# Redesigning a minibinder against a Eubacteriales flavodoxin domain-containing protein

The starting design was a 72-residue, three-helix minibinder set against a flavodoxin domain-containing protein from Eubacteriales. All structures and binding effects here came from computation rather than experiment.

Target sequence: MKAIIYESNTGSTKQYAEMLSEKLGVPAYSLKEACRKLPKDEEAIFLGWIFANKIQGLKKALKRWNILCVGAVGMNLSNDKYIEILKGANPMDVPLFYMRGRLDLKKLKWLQRKLLETIRTDLEKQNKPGTEEMIDVLKNGCDYVSEEMLKEMIAFILMNQ

Starting design: MSEEEEEELIEKLLKKAIKLLRRLIKAYSENDDWQGIWKLIDIIHGLQQNEGSPLEQLKAIIKAFEEKEASA

Predicted structure:
């Protein structure tokens, strides 16, 4: 494996890629950098952020390089049903690993703040069981980025060389 | 378009975006589809990468919400 390729929106996917780079001793490139610097068909791993169940940049990466496994970064809770939804929406023949990212309320644009506040206030009024974490994230933000989130992906990579 | 006309259009589109969003929240909540609400959060968070004007951002988010409602 020659590189880690990532497509990041707000930085948590890049942060995960940098953590993997340090652990595995290979360079991390943004997708744009990899197009310039990494030869076609080279062996790599890919990390992308999730937008509407689509792992951003994945289709391009699968066409250009020999991707060994994929990491997807999002805010949702991990469970087997969600992983199957992601696999169904993103055709691939390699393992998929899911990691939770970061929501930094201080960096939100005005429109994002207004819309997220709308979700928060509606959920608070409903006060249904199972919405407590969502409400907390919308009030306080979150940072789920951690080495623990990478543990299974690293184990796979090391076992499959 | 004058500055006043743009502000009026922004306010109108914001009201439309909020109305669409609240319909989606209600539909997902009635079915206890919390993954659906997390997807809405992800869509709104994704606006961080949108370098457009407030008007362009509003048009993009309305389109995204309309697509989610149509697939419901």

Binder helix 1 lay along the target helix running from W110 to Q126, meeting it with L14, I18, L21 and I25. Binder R22 and D32 formed salt bridges with target D122 and K128, respectively. Helix 2 reached from target M134 past M75 to Q112, while helix 3 rested on target L111 and L115.

## Round 1: E30→Y, Q35→F and Q48→D

These replacements left the design level with the start in silico. The F35 ring lay against target N76 and Y82, which glutamine had only grazed. D48 met target W49 but gave up hydrogen bonds to K107, K109 and Q112, so gains and losses may have cancelled. The start remained the current lead.

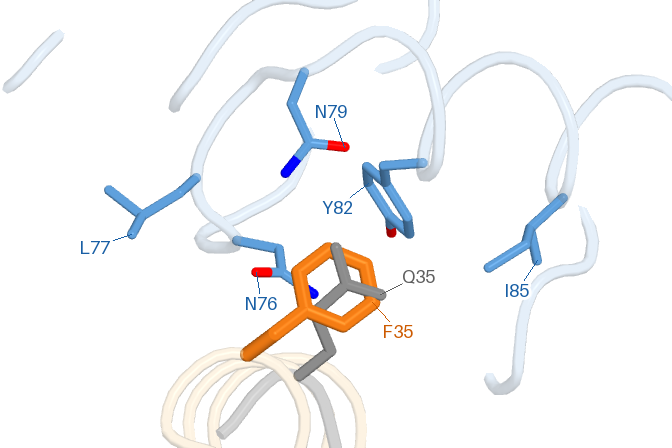
Q35→F beside target N76, N79 and Y82, with the old side chain gray, the new one orange and target residues blue. The close-ups each come from a single predicted structure, whose polar contacts are dashed; the text counts only contacts that most of the models share.

## Round 2: S29→H and F65→D

By the score, S29→H with F65→D made no real difference. H29 traded a hydrogen bond to target Q126 for packing against L123 and Q126, while its backbone still bonded to K128. F65 had only brushed target L115, so aspartate probably had little to lose there.

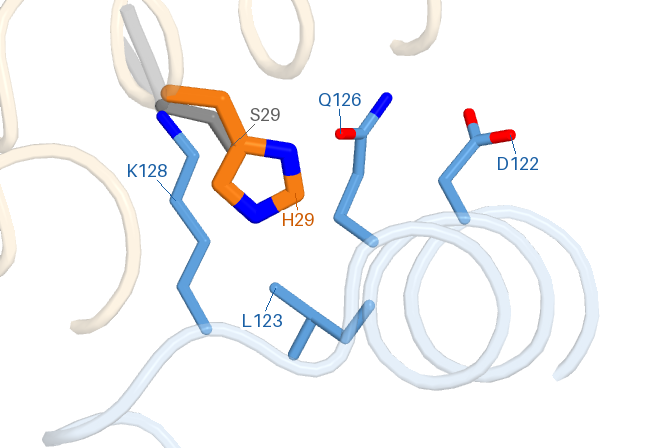
S29→H near target L123, Q126 and K128.

## Round 3: R22→Q and E30→Y

The variant with R22→Q and E30→Y matched the current lead in silico. Q22 stayed against target T118 but lost the salt bridge to D122, suggesting that this charge pair was dispensable here. Y30, like the glutamate, hardly reached target K128.

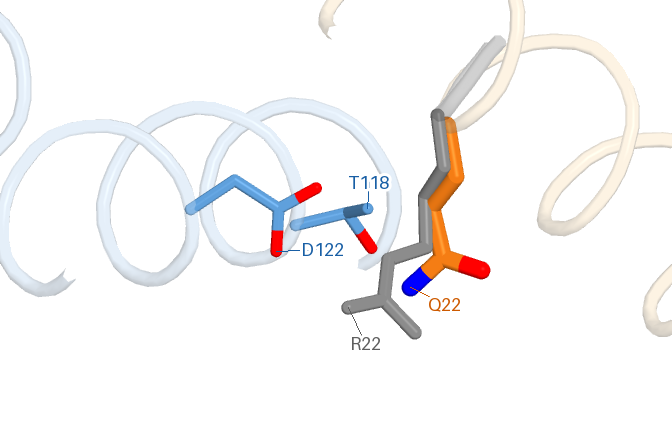
R22→Q beside target T118 and D122.

## Round 4: I25→V and Q57→F

Pairing I25→V with Q57→F produced a tie by the score. The shorter V25 kept target I119 but withdrew from T118 and D122. F57 settled against target L111, Q112 and L115 as binder L47 left the first two, so the ring may simply have taken over existing packing.

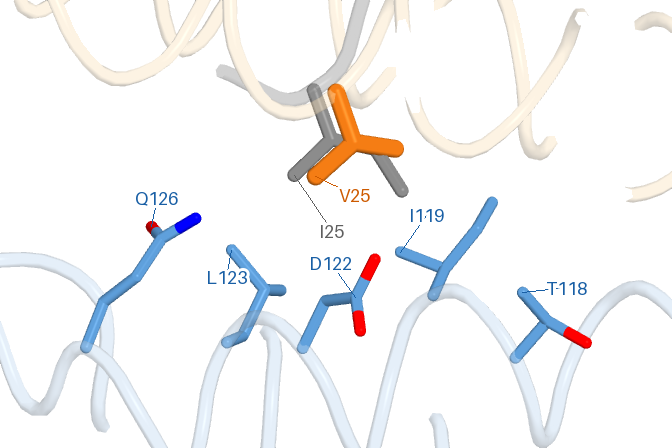
I25→V facing target T118, I119 and D122.

## Round 5: L14→V and E30→G

The computed standing held steady with L14→V and E30→G. V14 preserved the hydrophobic contact with target W110 and also met K114. Position 30 lost its side chain but had been marginal to the interface anyway.

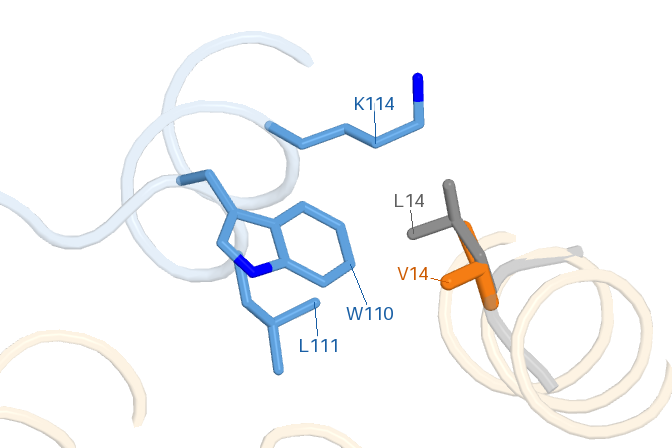
L14→V near target W110, L111 and K114.

## Round 6: I25→V and I41→V

This double replacement was neither superior nor inferior by the score. V25 again packed only against target I119, and V41 still reached L116 and L138 despite being one carbon smaller. Binder W34 lost target M134 at no evident net cost.

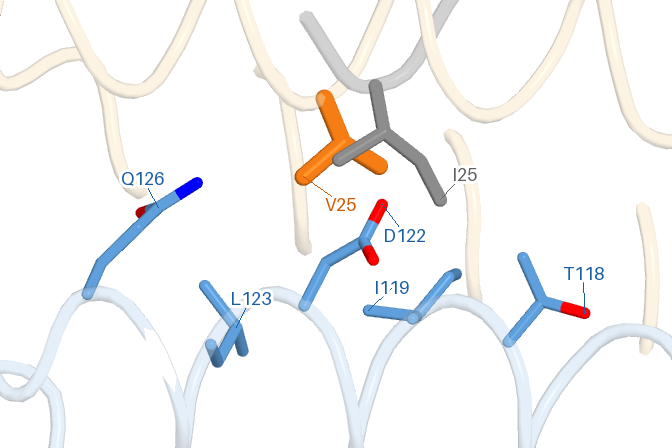
I25→V with target I119, D122 and L123.

## Round 7: I43→L and L58→I

With I43→L and L58→I, the design performed on a par with the current lead in silico. L43 kept target F51, and I58 kept target L111. Both replacements moved a branch point while preserving size and hydrophobicity, which probably explains the flat result.

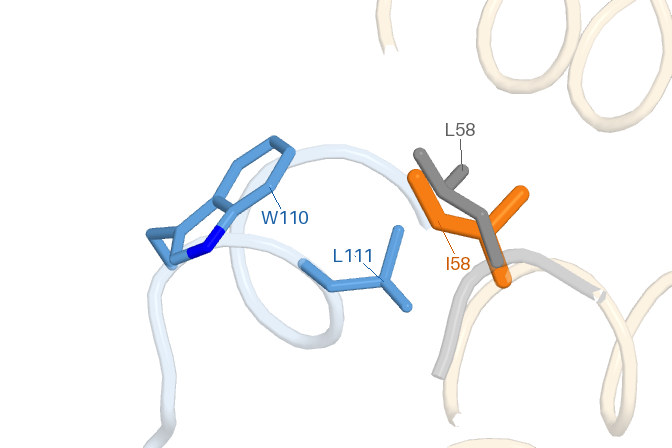
L58→I beside target W110 and L111.

## Round 8: A17→L, E30→L and L58→M

The score did not separate this variant from the current lead. L17 now packed against target L115, and the flexible M58 spanned target W110 and L111, while L30 remained peripheral. Why the added hydrophobic contact brought no gain was unclear.

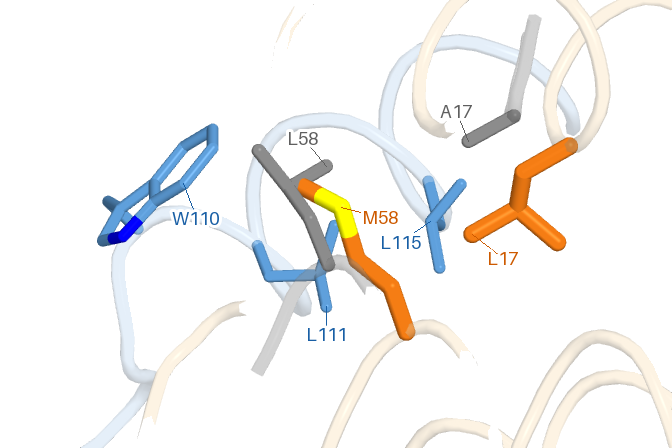
L58→M and A17→L against target W110, L111 and L115.

## Round 9: R22→K, I41→L and L58→V

These conservative replacements came out about even in silico. K22 retained target T118 but, although still positive, lost the salt bridge to D122. L41 exchanged target L116 for M75 while keeping L138, and V58 stayed on target L111.

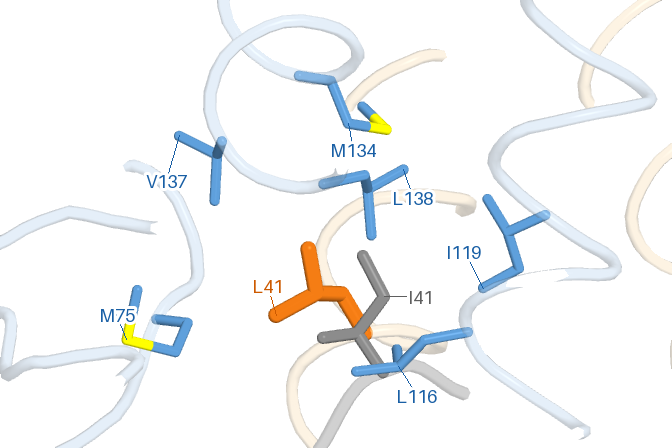
I41→L among target M75, L116 and L138.

## Round 10: I25→V, K39→H and I43→L

Together, I25→V, K39→H and I43→L outperformed the current lead in silico by a wide margin, and all three were carried forward. K39 had only skimmed target N53, whereas H39 hydrogen-bonded to N76. L43 shifted from target F51 to A52, binder L47 took up F51, and V25 again kept only I119. Binder Q35 also gained hydrogen bonds to target N76 and N79.

Asparagine can both donate and accept hydrogen bonds, so this target loop plausibly suited histidine and glutamine partners. I25→V and I43→L had each appeared in neutral variants, which points toward K39→H or a combined effect, but no variant isolated the histidine.

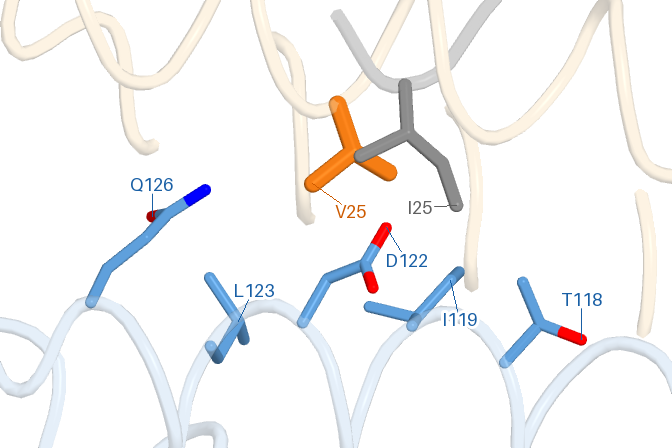
I25→V alongside target T118, I119 and D122.

## Round 11: D42→S and Q48→H

D42→S with Q48→H tied the new lead by the score and was not kept. S42 reproduced the aspartate's hydrogen bond to the target M75 backbone and its packing against M75 and N76, suggesting that the charge was unnecessary. H48 left target T10 and K107 for W49.

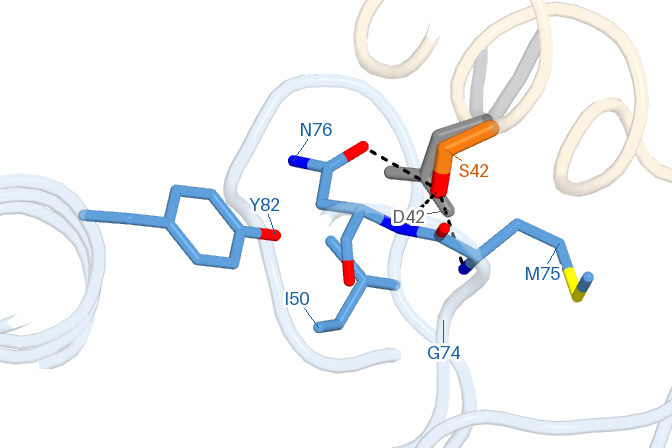
D42→S near target G74, M75 and N76.

## Round 12: H45→W and Q48→A

The combination of H45→W and Q48→A was superior by the score and became the current lead. W45 kept the histidine's contacts with target M75 and L103 and its hydrogen bond to the R102 backbone, and extended onto the strand residues W49, V73 and G74. Tryptophan offers a ring NH on a much broader nonpolar surface, which appeared to suit this site.

A48 gave up target T10 and K107 and rested against Q112. Target Q112 lost its bonds to the binder backbone at positions 44 and 45 but gained one from binder Q57. The small alanine may have helped accommodate the tryptophan, so the credit belonged to the pair.

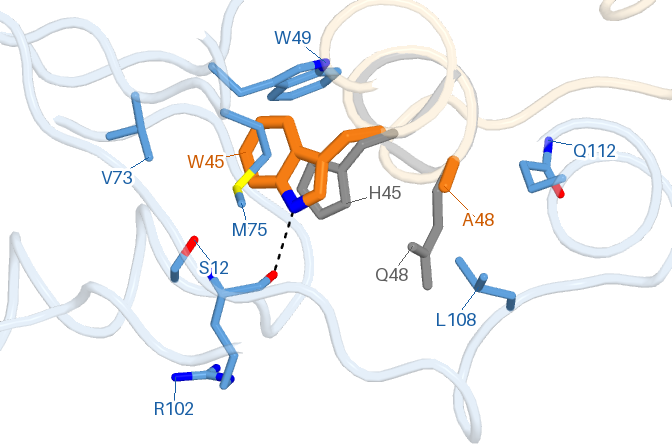
H45→W and Q48→A among target W49, V73, M75, R102 and Q112.

## Round 13: R22→S, D42→S and W45→H

This set underperformed the current lead in silico. H45 kept the bond to the target R102 backbone but lost W49, V73 and G74. S22 reduced the salt bridge with target D122 to a hydrogen bond, while S42 held on to target M75 and N76. Binder Q35 also lost its bonds to target N76 and N79. The smaller ring was a likely cause, though not the only possible one.

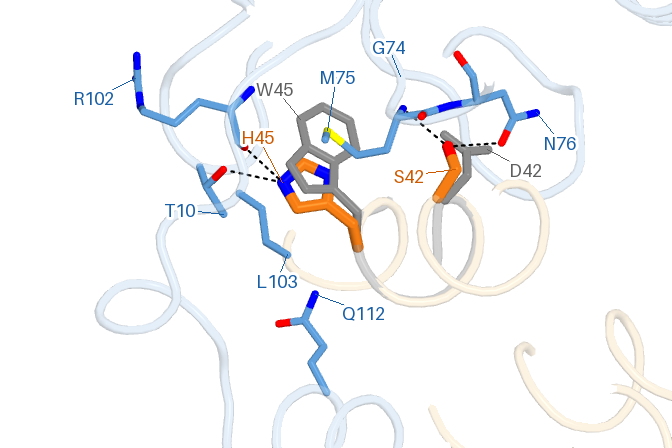
W45→H and D42→S beside target M75, N76, R102 and L103.

## Round 14: I10→M, D32→K and A60→Y

By the score, I10→M, D32→K and A60→Y gave an inferior design. M10 and Y60 retained their respective target partners, W110 and F51. K32 lost the salt bridge to target K128, as expected of a charge reversal. Binder W45 also slipped away from target W49 and V73, perhaps because the bulky tyrosine altered the fit. Either loss could have contributed.

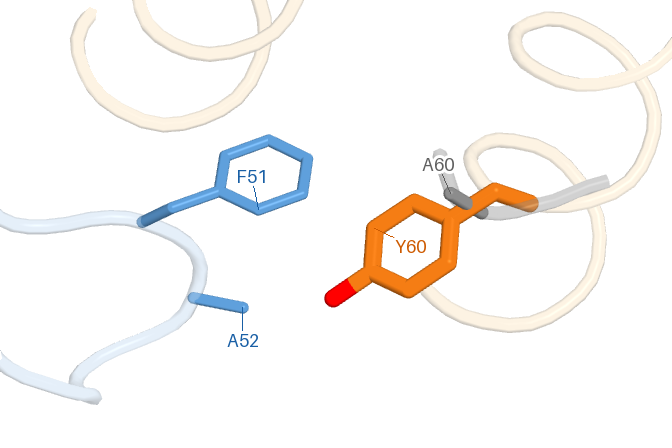
A60→Y next to target F51 and A52.

## Round 15: E30→N and A48→D

No clear computed change followed E30→N and A48→D. N30 stayed at the fringe near target K128, and D48 met target W49 in place of Q112. Binder Q35 lost its hydrogen bond to target N76 while binder H39 and D42 gained bonds to it, possibly compensating.

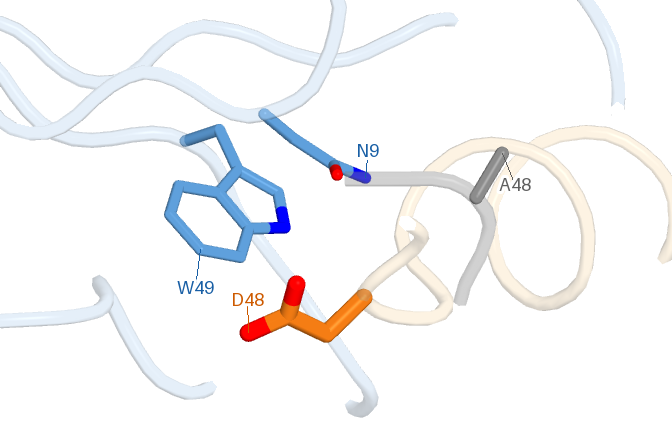
A48→D near target N9 and W49, with the old binder overlaid on the new pose.

## Round 16: I37→V and K68→L

The design carrying I37→V and K68→L kept pace with the current lead in silico. V37 retained target M134 and added L123, so a smaller branched side chain seemed sufficient. Position 68 had no lasting contact with the target before or after.

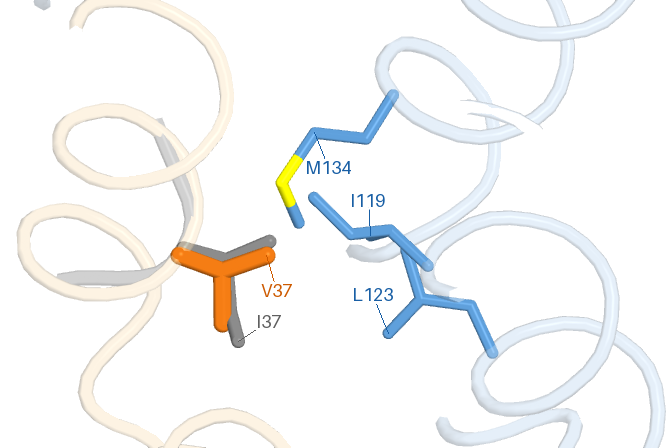
I37→V among target I119, L123 and M134.

## Round 17: R22→S, D42→A and W45→H

These replacements proved inferior to the current lead by the score. H45 again lacked the tryptophan's reach onto the target strands, and S22 again made only a hydrogen bond to target D122. A42 still touched target M75 and N76 but lost the bond to the M75 backbone. As in round 13, lost ring packing was a plausible explanation, although R22→S accompanied it both times.

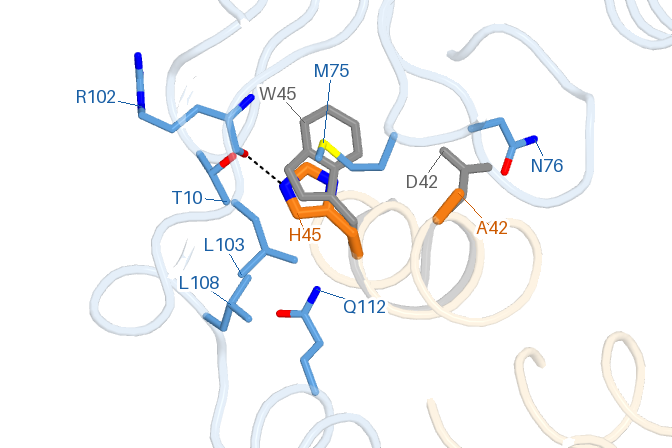
W45→H and D42→A near target M75, N76, R102 and L103.

## Round 18: I18→V and Q35→N

I18→V with Q35→N left the score essentially unmoved. V18 drew back from target K114, and the shorter N35 lost the hydrogen bonds to target N76, L77 and N79. New bonds from binder D42 and the H39 backbone to target N76 may have offset this.

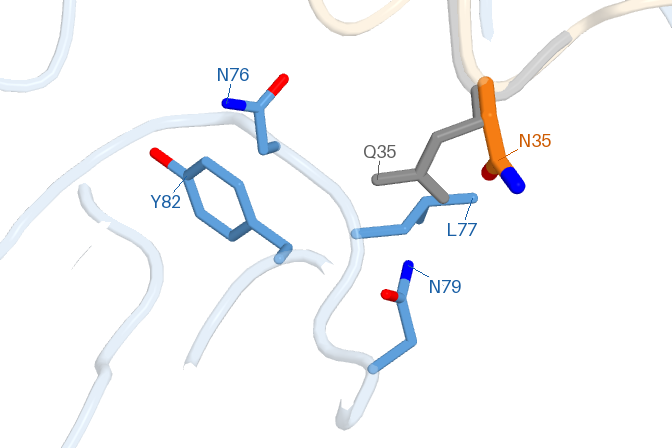
Q35→N facing target N76, L77 and N79.

## The final design

The best design was the one from round 12, which far outperformed the start in silico and had a confidently predicted interface. It carried I25→V, K39→H, I43→L, H45→W and Q48→A.

Final sequence: MSEEEEEELIEKLLKKAIKLLRRLVKAYSENDDWQGIWHLIDLIWGLAQNEGSPLEQLKAIIKAFEEKEASA

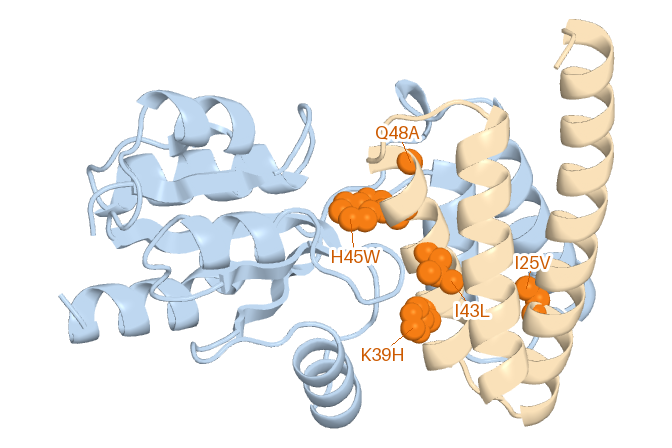
The final complex, with the target pale blue, the binder pale orange and side chains that differ from the start as orange spheres.

## What this target wants from a binder

The predictions favored a large aromatic with a hydrogen-bond donor at binder position 45, paired with alanine at 48. W45 covered target W49, V73, G74, M75 and L103 while bonding to the R102 backbone. They also favored H39 together with V25 and L43, although the H39 bond to target N76 did not persist in the final model. There, binder Q35 and D42 supplied the polar partners for the target loop from M75 to N79.

Hydrophobic side chains carried much of the remaining modelled interface. Binder L14, L21, V25, I44, L58 and I61 lined the target helix from W110 to I119, while binder W34, I37, W38 and I41 covered the region around target M134 and L138. Conservative replacements at 14, 37, 41 and 58 were tolerated without gain, and position 30 accepted varied residues.

The predictions argued against shrinking W45 to histidine alongside R22→S, and against reversing the charge of D32, opposite target K128, alongside A60→Y and I10→M. Extra hydrophobic contact from positions 17, 57 or 58 brought no predicted benefit in the combinations tried.